# Side-chain choices in a minibinder against an AcrR-family regulator

The target is an AcrR-family DNA-binding transcriptional regulator from Actinomycetes.

Target sequence: MSAVKSRREQYSDATRAALIDAATKRFATDGFTATGLEDIATDIQATRGAVYHHFSNKKALFEAVLHELESESTKRVEAAYTAAADPWSGAIAALDAYLDFCLDPVYSRVAWREGPIALGWASWLALEQEHAYGVIETILRALVDRGLLGPVPLATTTRVIFSVIGAAGVGLAEADAAEQPRLRAEYGEVMLRMITGLRPG

Starting binder sequence: MTADEAYQVASDSGRAAIFHLVFGLYRAARAARGEEDDDSEETKEFLAQLADILRTSDSDDEALARGLRLLREFTS

Predicted starting complex, target first:
């Protein structure tokens, strides 16, 4: 099996990546509804046909944009977890990395404000769960296995934590920019106290 | 009422974060019982009542308190 992609595959991958990058900027600036595929094509000097070659419609392109942003969120959270000196410090660092990324204007606008508009609530939530559940569950399991948390029903706890961190993401996206530093600090403190409450006796 | 319709009411009222939390916890409670169908008549009724709470409450604190009470009633 070849380890090197063909020249045609490299051009196609680059075009797809360029479309996603251009779409990300447009969705973050103009929102899903106001953004047209023709505008995105023009931004990268491509035809509408080139866009439709990669994405059947605007919603499909938005899904790809959101998947890339959530993959970046996951990468940041996992890196923060792994870089910490121990699993408890890692869980706290992971939470901080998540909340800090929620303050990124592009991520906040696209994931937490535009997502439900573009995909509908149920499809948006399923995409968010696809990216978040594994990470949350992996960290929780590591803490329980090491006696740093008491035994908890892992699946239920993961769902509850997902709901709480998602509310923070939406809440930060709804907040005025002037209030975001205060709210980020409040969410961080409340969530730390909640997780600490799950520690053994 | 569908989740999309209820979300729109929440968003228009500036309470999308409360909707995400309360409906998220409702779905978690249903999943713990093996009930993962968002299209059930119970869920449609929960969503209708939650949307009304989010639209009609005088403050975010009131909306949250009423929403959590509704959650407890439906998951008791």
């Amino acid at each position: 099996m070849s380890a090197v992609k063909s020249r045609r595959e490299q051009y196609s991958d680059a075009t797809r990546a360029a479309l996603i990058d251009a779409a990300t900027k447009r969705f973050a600036t103009d929102g899903f509804t106001a953004t047209g595929l023709e505008d995105i094509a023009t931004d990268i000097q491509a035809t509408r046909g080139a866009v439709y070659h990669h994405f059947s419609n605007k919603k499909a392109l938005f899904e790809a944009v959101l998947h890339e942003l959530e993959s970046e969120s996951t990468k940041r959270v996992e890196a923060a977890y792994t870089a910490a000196a121990d699993p408890w410090s890692g869980a706290i660092a992971a939470l901080d990395a998540y909340l800090d990324f929620c303050l990124d204007p592009v991520y906040s606008r696209v994931a937490w404000r535009e997502g439900p508009i573009a995909l509908g609530w149920a499809s948006w939530l399923a995409l968010e769960q696809e990216h978040a559940y594994g990470v949350i569950e992996t960290i929780l399991r590591a803490l329980v296995d090491r006696g740093l948390l008491g035994p908890v029903p892992l699946a239920t706890t993961t769902r509850v934590i997902f709901s709480v961190i998602g509310a923070a993401g939406v809440g930060l996206a709804e907040a005025d920019a002037a209030e975001q530093p205060r709210l980020r600090a409040e969410y961080g403190e409340v969530m730390l106290r909640m997780i600490t409450g799950l520690r053994p006796g | 009422m569908t989740a999309d319709e209820a979300y729109q009411v929440a968003s228009d009222s500036g309470r999308a974060a409360i909707f995400h939390l309360v409906f998220g916890l409702y779905r978690a409670a249903r999943a713990a019982r093996g009930e993962e169908d968002d299209d059930s008549e119970e869920t449609k009724e929960f969503l209708a009542q939650l949307a009304d709470i989010l639209r009609t409450s005088d403050s975010d604190d009131e909306a949250l308190a009423r929403g959590l009470r509704l959650l407890r009633e439906f998951t008791s």

Every structure and binding outcome here comes from prediction, and none from measurement.

## 1. Asp4Gln and Ala17Ser

With Asp4Gln and Ala17Ser in the binder, predicted binding is improved. In the first helix, Gln4 does what aspartate did, resting against target Gly120 and hydrogen bonding to the backbone of target Trp121. In the second helix, Ser17 keeps alanine's contact with target Val170 and gains hydrogen bonds to the backbone of target Ala167 and, through its own backbone, to target Glu174. A small hydroxyl may suit this spot, though the substitutions are not tested separately. This variant becomes the incumbent, the best design so far.

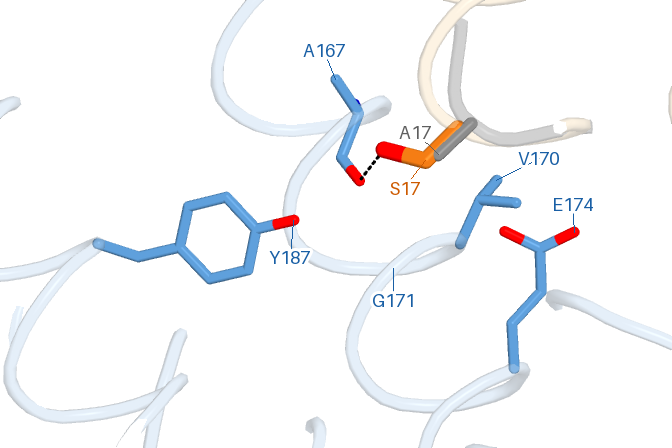
Ala17Ser near target Ala167, Val170 and Glu174, with the old side chain gray, the new one orange and target residues blue. In every panel, a dashed line is a polar contact in that particular model; a bond that most other predictions lack is treated as absent in the text.

## 2. His20Phe and Thr43Ser

The predicted effect of His20Phe with Thr43Ser is strongly positive. In the second helix, His20 lies against target Trp121, Trp124, Gly166 and Val170. Phenylalanine keeps these neighbors and adds Trp112, Leu125, Phe162, Ser163 and Ala167, while binder Gln4 now also leans on target Trp121.

A nonpolar ring probably fills this largely hydrophobic pocket better than histidine, whose nitrogens need polar partners. Binder position 43, in the third helix, has no lasting target contact either way, so Phe20 is the likelier cause. Both substitutions enter the incumbent.

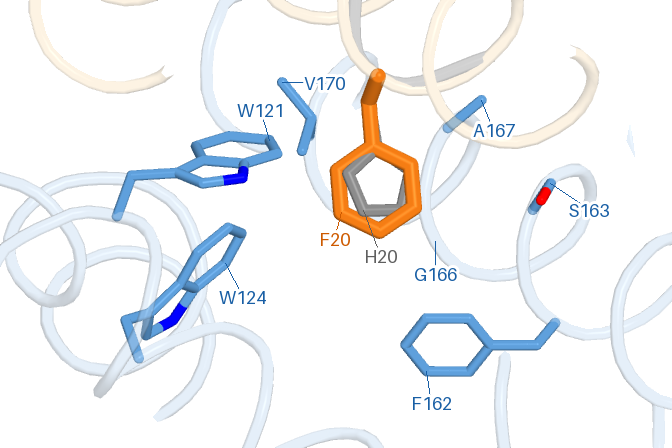
His20Phe among target Trp121, Trp124, Phe162 and Val170.

## 3. Tyr7Leu and Leu21Arg

Tyr7Leu and Leu21Arg are predicted to destabilize the complex greatly. In the incumbent, Tyr7 in the first helix covers target Pro116 and Trp121, and Leu21 in the second meets target Val164. The variant cannot be placed reliably on the target, so its contacts are unknown. Removing an aromatic ring or putting a charge beside valine could each be costly, and neither is kept.

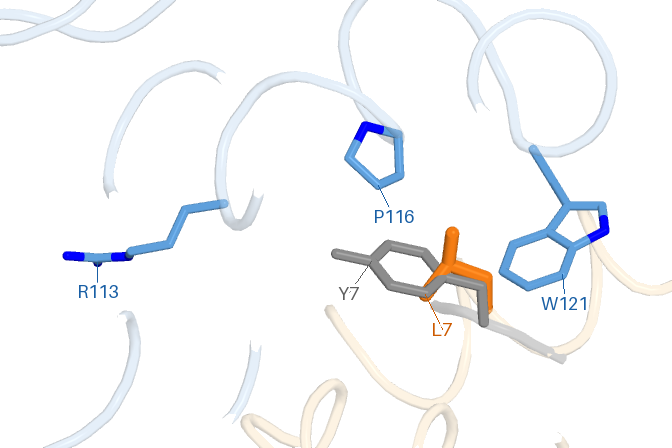
Tyr7Leu near target Arg113, Pro116 and Trp121.

## 4. Ala3Met and Arg27Thr

Predicted binding is sharply reduced by Ala3Met and Arg27Thr. Met3, in the first helix, still touches target Trp121, but binder Gln4 and Phe23 stop packing against that residue, perhaps displaced by the added bulk. In the second helix, Thr27 loses arginine's contact with target Leu125, plausibly because it is too short. The incumbent stays.

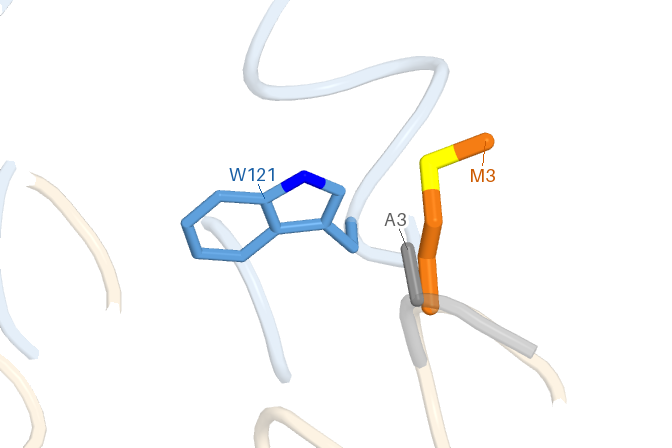
Ala3Met beside target Trp121.

## 5. Tyr7Trp and Ser17Gln

Tyr7Trp and Ser17Gln leave predicted binding essentially unchanged. Trp7 retains tyrosine's contacts with target Pro116 and Trp121 and extends to Val170, suggesting that another broad ring can serve here. Gln17 stays against target Val170, touches Gly171, and trades serine's hydrogen bonds for one to Tyr187. The new contacts bring no net advantage and the variant is not adopted.

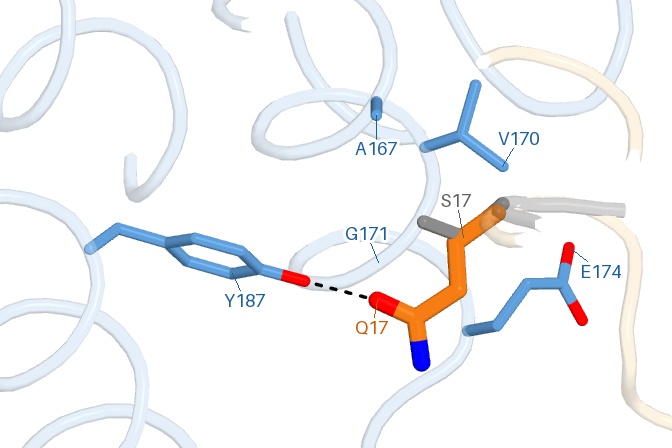
Ser17Gln near target Val170, Gly171 and Tyr187.

## 6. Gln4Phe and Phe20Tyr

For Gln4Phe with Phe20Tyr, the predicted effect is negative. Phe4 lies against target Pro116, Ile117 and Trp121 but gives up the Gly120 contact and the hydrogen bond to the Trp121 backbone. Tyr20 remains in the pocket while losing target Trp121 and Phe162, possibly because its hydroxyl fits poorly there. Binder Ala16 gains packing against target Glu174, but the incumbent stands.

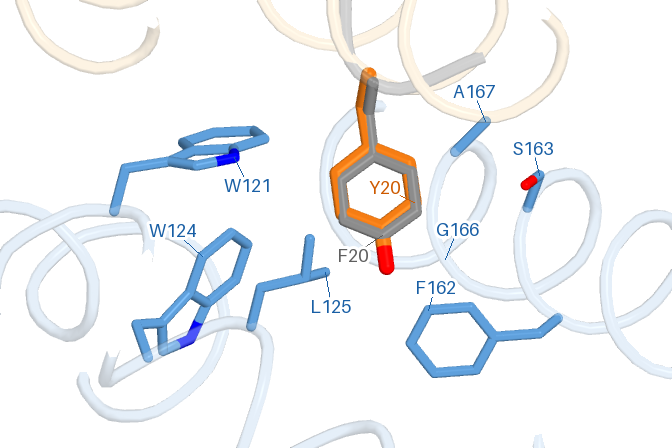
Phe20Tyr among target Trp121, Trp124, Leu125 and Phe162.

## 7. Gln4Asp and Ser17Ala

After Gln4Asp and Ser17Ala, predicted binding is about the same. Asp4 reproduces glutamine's contacts. Ala17 loses the hydrogen bond to target Ala167 but keeps its other interactions, and binder Ala16 settles against target Glu174.

These substitutions reverse variant 1, so that earlier gain seems to matter little once Phe20 fills the pocket. The incumbent retains Gln4 and Ser17.

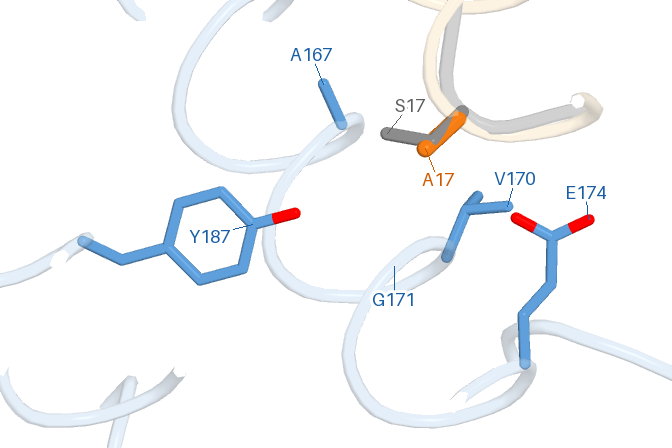
Ser17Ala near target Ala167, Val170 and Glu174.

## 8. Phe20Leu and Leu21Met

Phe20Leu and Leu21Met have a large negative predicted effect. Of phenylalanine's many target neighbors, Leu20 reaches only Trp121, Trp124 and Val170. Met21 shifts from target Val164 to Ala167, and the backbone of binder Gly24 loses its hydrogen bond to target Ser163. Hydrophobicity alone appears insufficient, with the pocket likely needing a ring's size and shape, although Met21 may share the blame. Both are discarded.

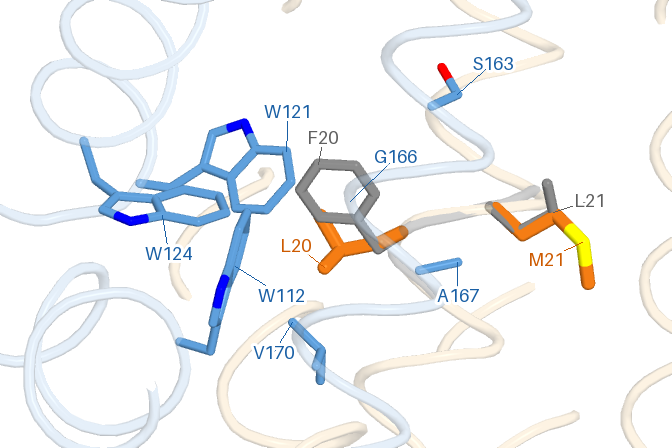
Phe20Leu and Leu21Met near target Trp121, Trp124, Ala167 and Val170.

## 9. Tyr7Asp and Ser17Ala

Combining Tyr7Asp with Ser17Ala greatly reduces predicted binding. No dependable binding arrangement emerges, so new contacts cannot be read. Because Ala17 is tolerated in variant 7, suspicion falls on Asp7: a short, charged side chain is a poor replacement for a ring lying on target Pro116 and Trp121. The incumbent remains.

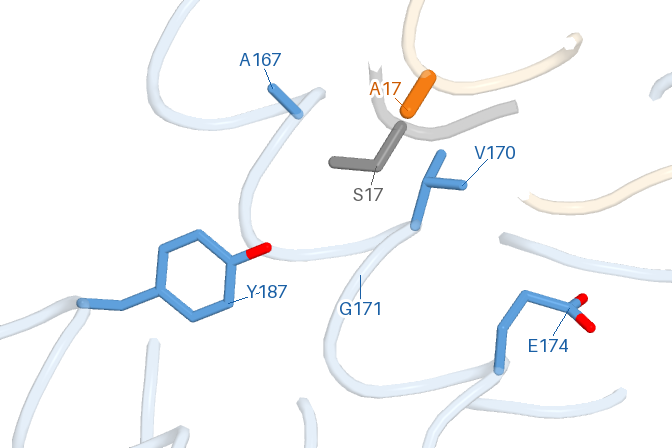
Ser17Ala with target Ala167, Val170 and Glu174.

## 10. Leu25Met and Arg27Phe

The complex is predicted to be much less stable with Leu25Met and Arg27Phe. Leu25, in the second helix, rests on target Val160, whereas methionine only grazes Ser163. Phe27 fails to hold arginine's contact with target Leu125. Both replacements are hydrophobic, yet both lose packing, which suggests that shape and reach matter here. Neither is carried forward.

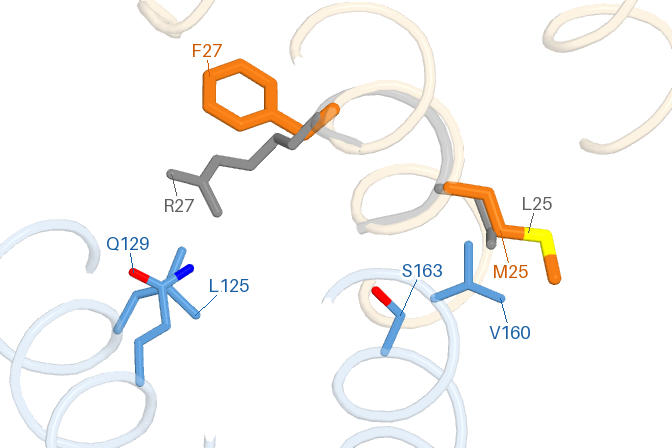
Leu25Met and Arg27Phe near target Leu125, Val160 and Ser163.

## 11. Gly14Gln and Ala16Ile

Gly14Gln and Ala16Ile reduce predicted binding. Binder loop position 14 only brushes target Glu174, before and after. Ile16, in the second helix, keeps alanine's backbone hydrogen bond to Glu174 and adds packing against that residue and target Val170. However, binder Phe20 loses target Ala167, and Gln4 no longer packs against target Trp121. Added bulk or a less flexible loop may shift the binder, and the incumbent is retained.

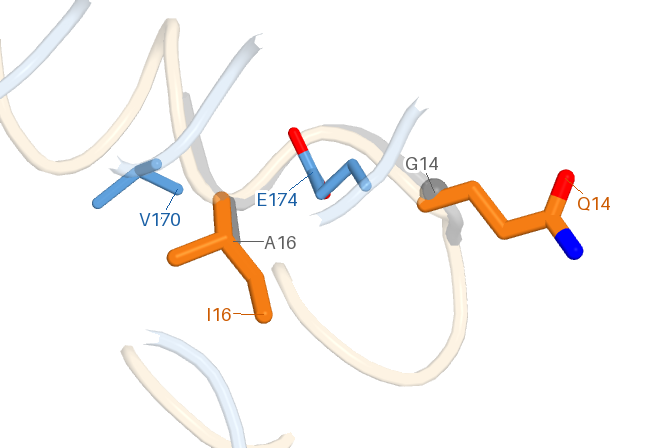
Ala16Ile and Gly14Gln beside target Val170 and Glu174.

## 12. Tyr7Ile and Gly14Tyr

Predicted binding falls steeply with Tyr7Ile and Gly14Tyr. Ile7 loses target Pro116 and scarcely reaches Trp121, again suggesting a need for a ring, while Tyr14 finds no stable partner. Binder Ser13 picks up target Gly171, Glu174 and Ala175. Meanwhile, binder Ala16 loses its hydrogen bond to Glu174, and Gln4 and Ser17 lose their packing against target Trp121 and Val170, respectively. The variant is dropped.

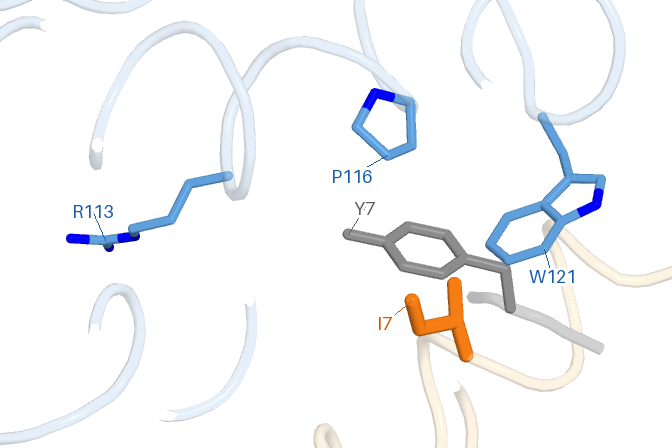
Tyr7Ile near target Arg113, Pro116 and Trp121.

## 13. Gln4Asp and Arg27Lys

The predicted effect of Gln4Asp with Arg27Lys is roughly neutral. Asp4 keeps the contact with target Gly120 and the hydrogen bond to the Trp121 backbone, though not the packing against Trp121. Lys27 only skims target Trp121, Leu125 and Gln129. Firm packing against Leu125 thus seems dispensable, and what lysine shares with arginine, a long, flexible, positive side chain, may count for more. The incumbent holds.

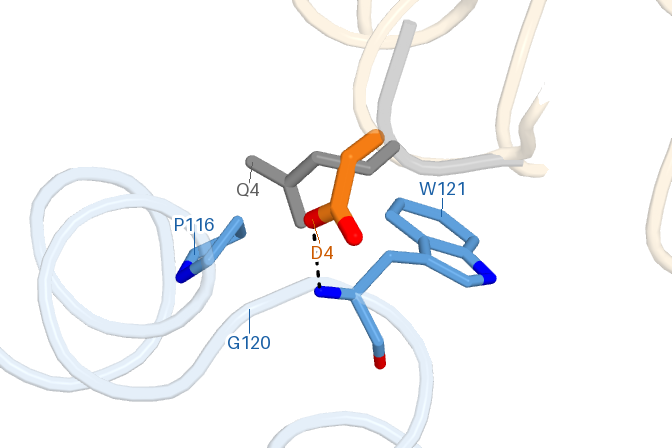
Gln4Asp near target Pro116, Gly120 and Trp121.

## 14. Gln4Asp and Arg27Pro

Gln4Asp and Arg27Pro are predicted to destabilize the complex severely. Asp4 makes the same contacts as in variant 13, which points to proline as the cause. Pro27 loses target Leu125, and binder Ala31 loses target Arg159. Proline lacks the backbone NH needed within a helix and probably distorts this one. The pair is rejected.

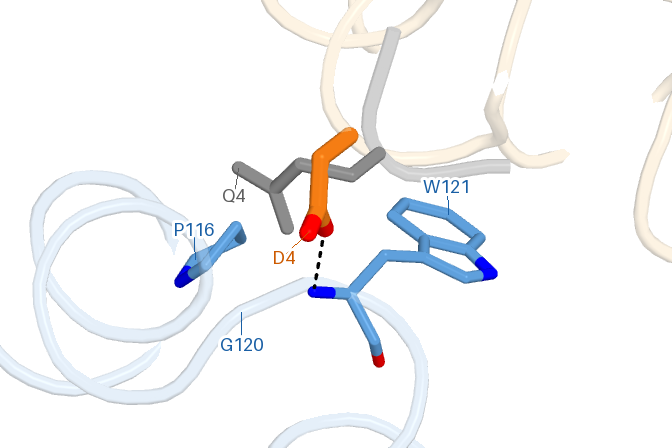
Gln4Asp beside target Gly120 and Trp121.

## 15. Ala16Pro and Arg27His

With Ala16Pro and Arg27His, predicted binding is greatly reduced. Pro16 touches target Val170 and Glu174, but the backbone hydrogen bonds to Glu174 from binder positions 16 and 17 both vanish. Proline cannot donate such a bond and may also disturb its neighbor. His27 leaves target Leu125 for a faint contact with Arg159, and binder Phe20 loses target Ala167. Either substitution could be responsible, and neither is kept.

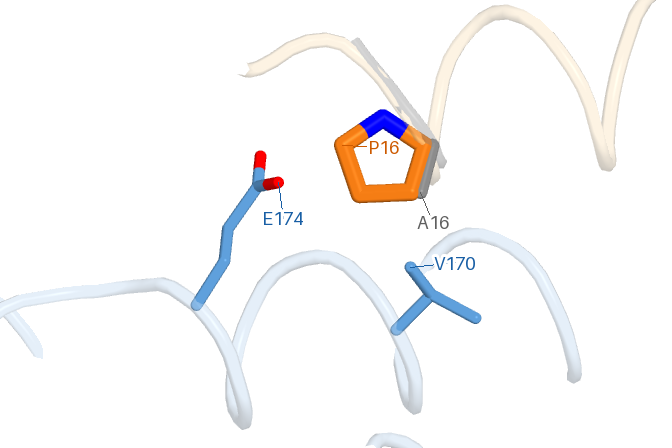
Ala16Pro beside target Val170 and Glu174.

## 16. Ala3Val and Ala16Gly

Ala3Val and Ala16Gly give a negative predicted effect. Val3 still meets target Trp121, but binder Gln4 and Phe23 lose their packing against it, as they do with Met3. Gly16 preserves the backbone hydrogen bond to target Glu174, although glycine generally weakens helices. Crowding at position 3 and flexibility at 16 are both plausible causes, and the incumbent stays.

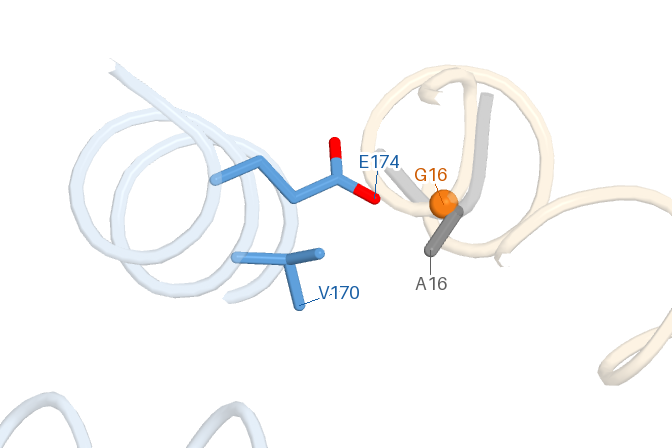
Ala16Gly beside target Val170 and Glu174.

## What this target wants from a binder

The best design is variant 2, which carries Asp4Gln, Ala17Ser, His20Phe and Thr43Ser. Its interface is modelled with confidence, and its predicted binding is much improved over the start.

Final binder sequence: MTAQEAYQVASDSGRASIFFLVFGLYRAARAARGEEDDDSEESKEFLAQLADILRTSDSDDEALARGLRLLREFTS

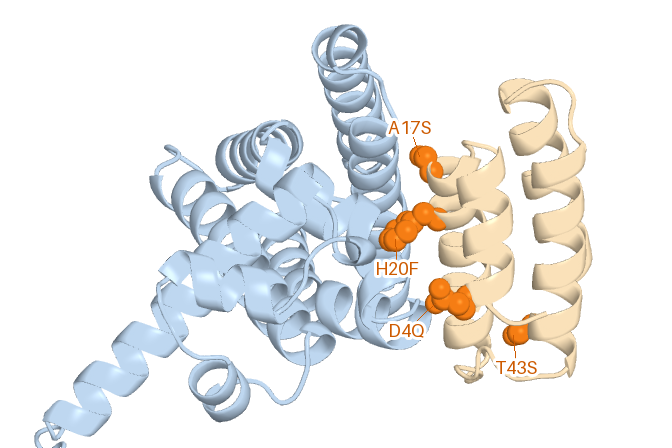
The final complex, with the target pale blue, the binder pale orange and side chains that differ from the start as orange spheres.

The predictions favor phenylalanine at binder position 20, filling the pocket that includes target Trp112, Trp121, Trp124, Phe162 and Val170. They also favor tyrosine or tryptophan at binder position 7, over target Pro116 and Trp121. Binder Ala3, Phe19 and Phe23 complete the packing around Trp121, with Gln4 or Asp4 hydrogen bonding to its backbone.

Along the binder's second helix, the favored pattern is alanine at 16 with its backbone bonded to target Glu174, leucines at 21 and 25 against target Val164 and Val160, and arginine or lysine at 27. Position 17 is more forgiving, accepting serine, alanine or glutamine.

Since every variant changes a pair of residues, cautions about single positions are inferences. The predictions argue against losing the ring at 7 or 20, adding a hydroxyl at 20, enlarging the alanine at 3 or 16, replacing glycine at 14, and placing proline or glycine at the tested sites in the second helix.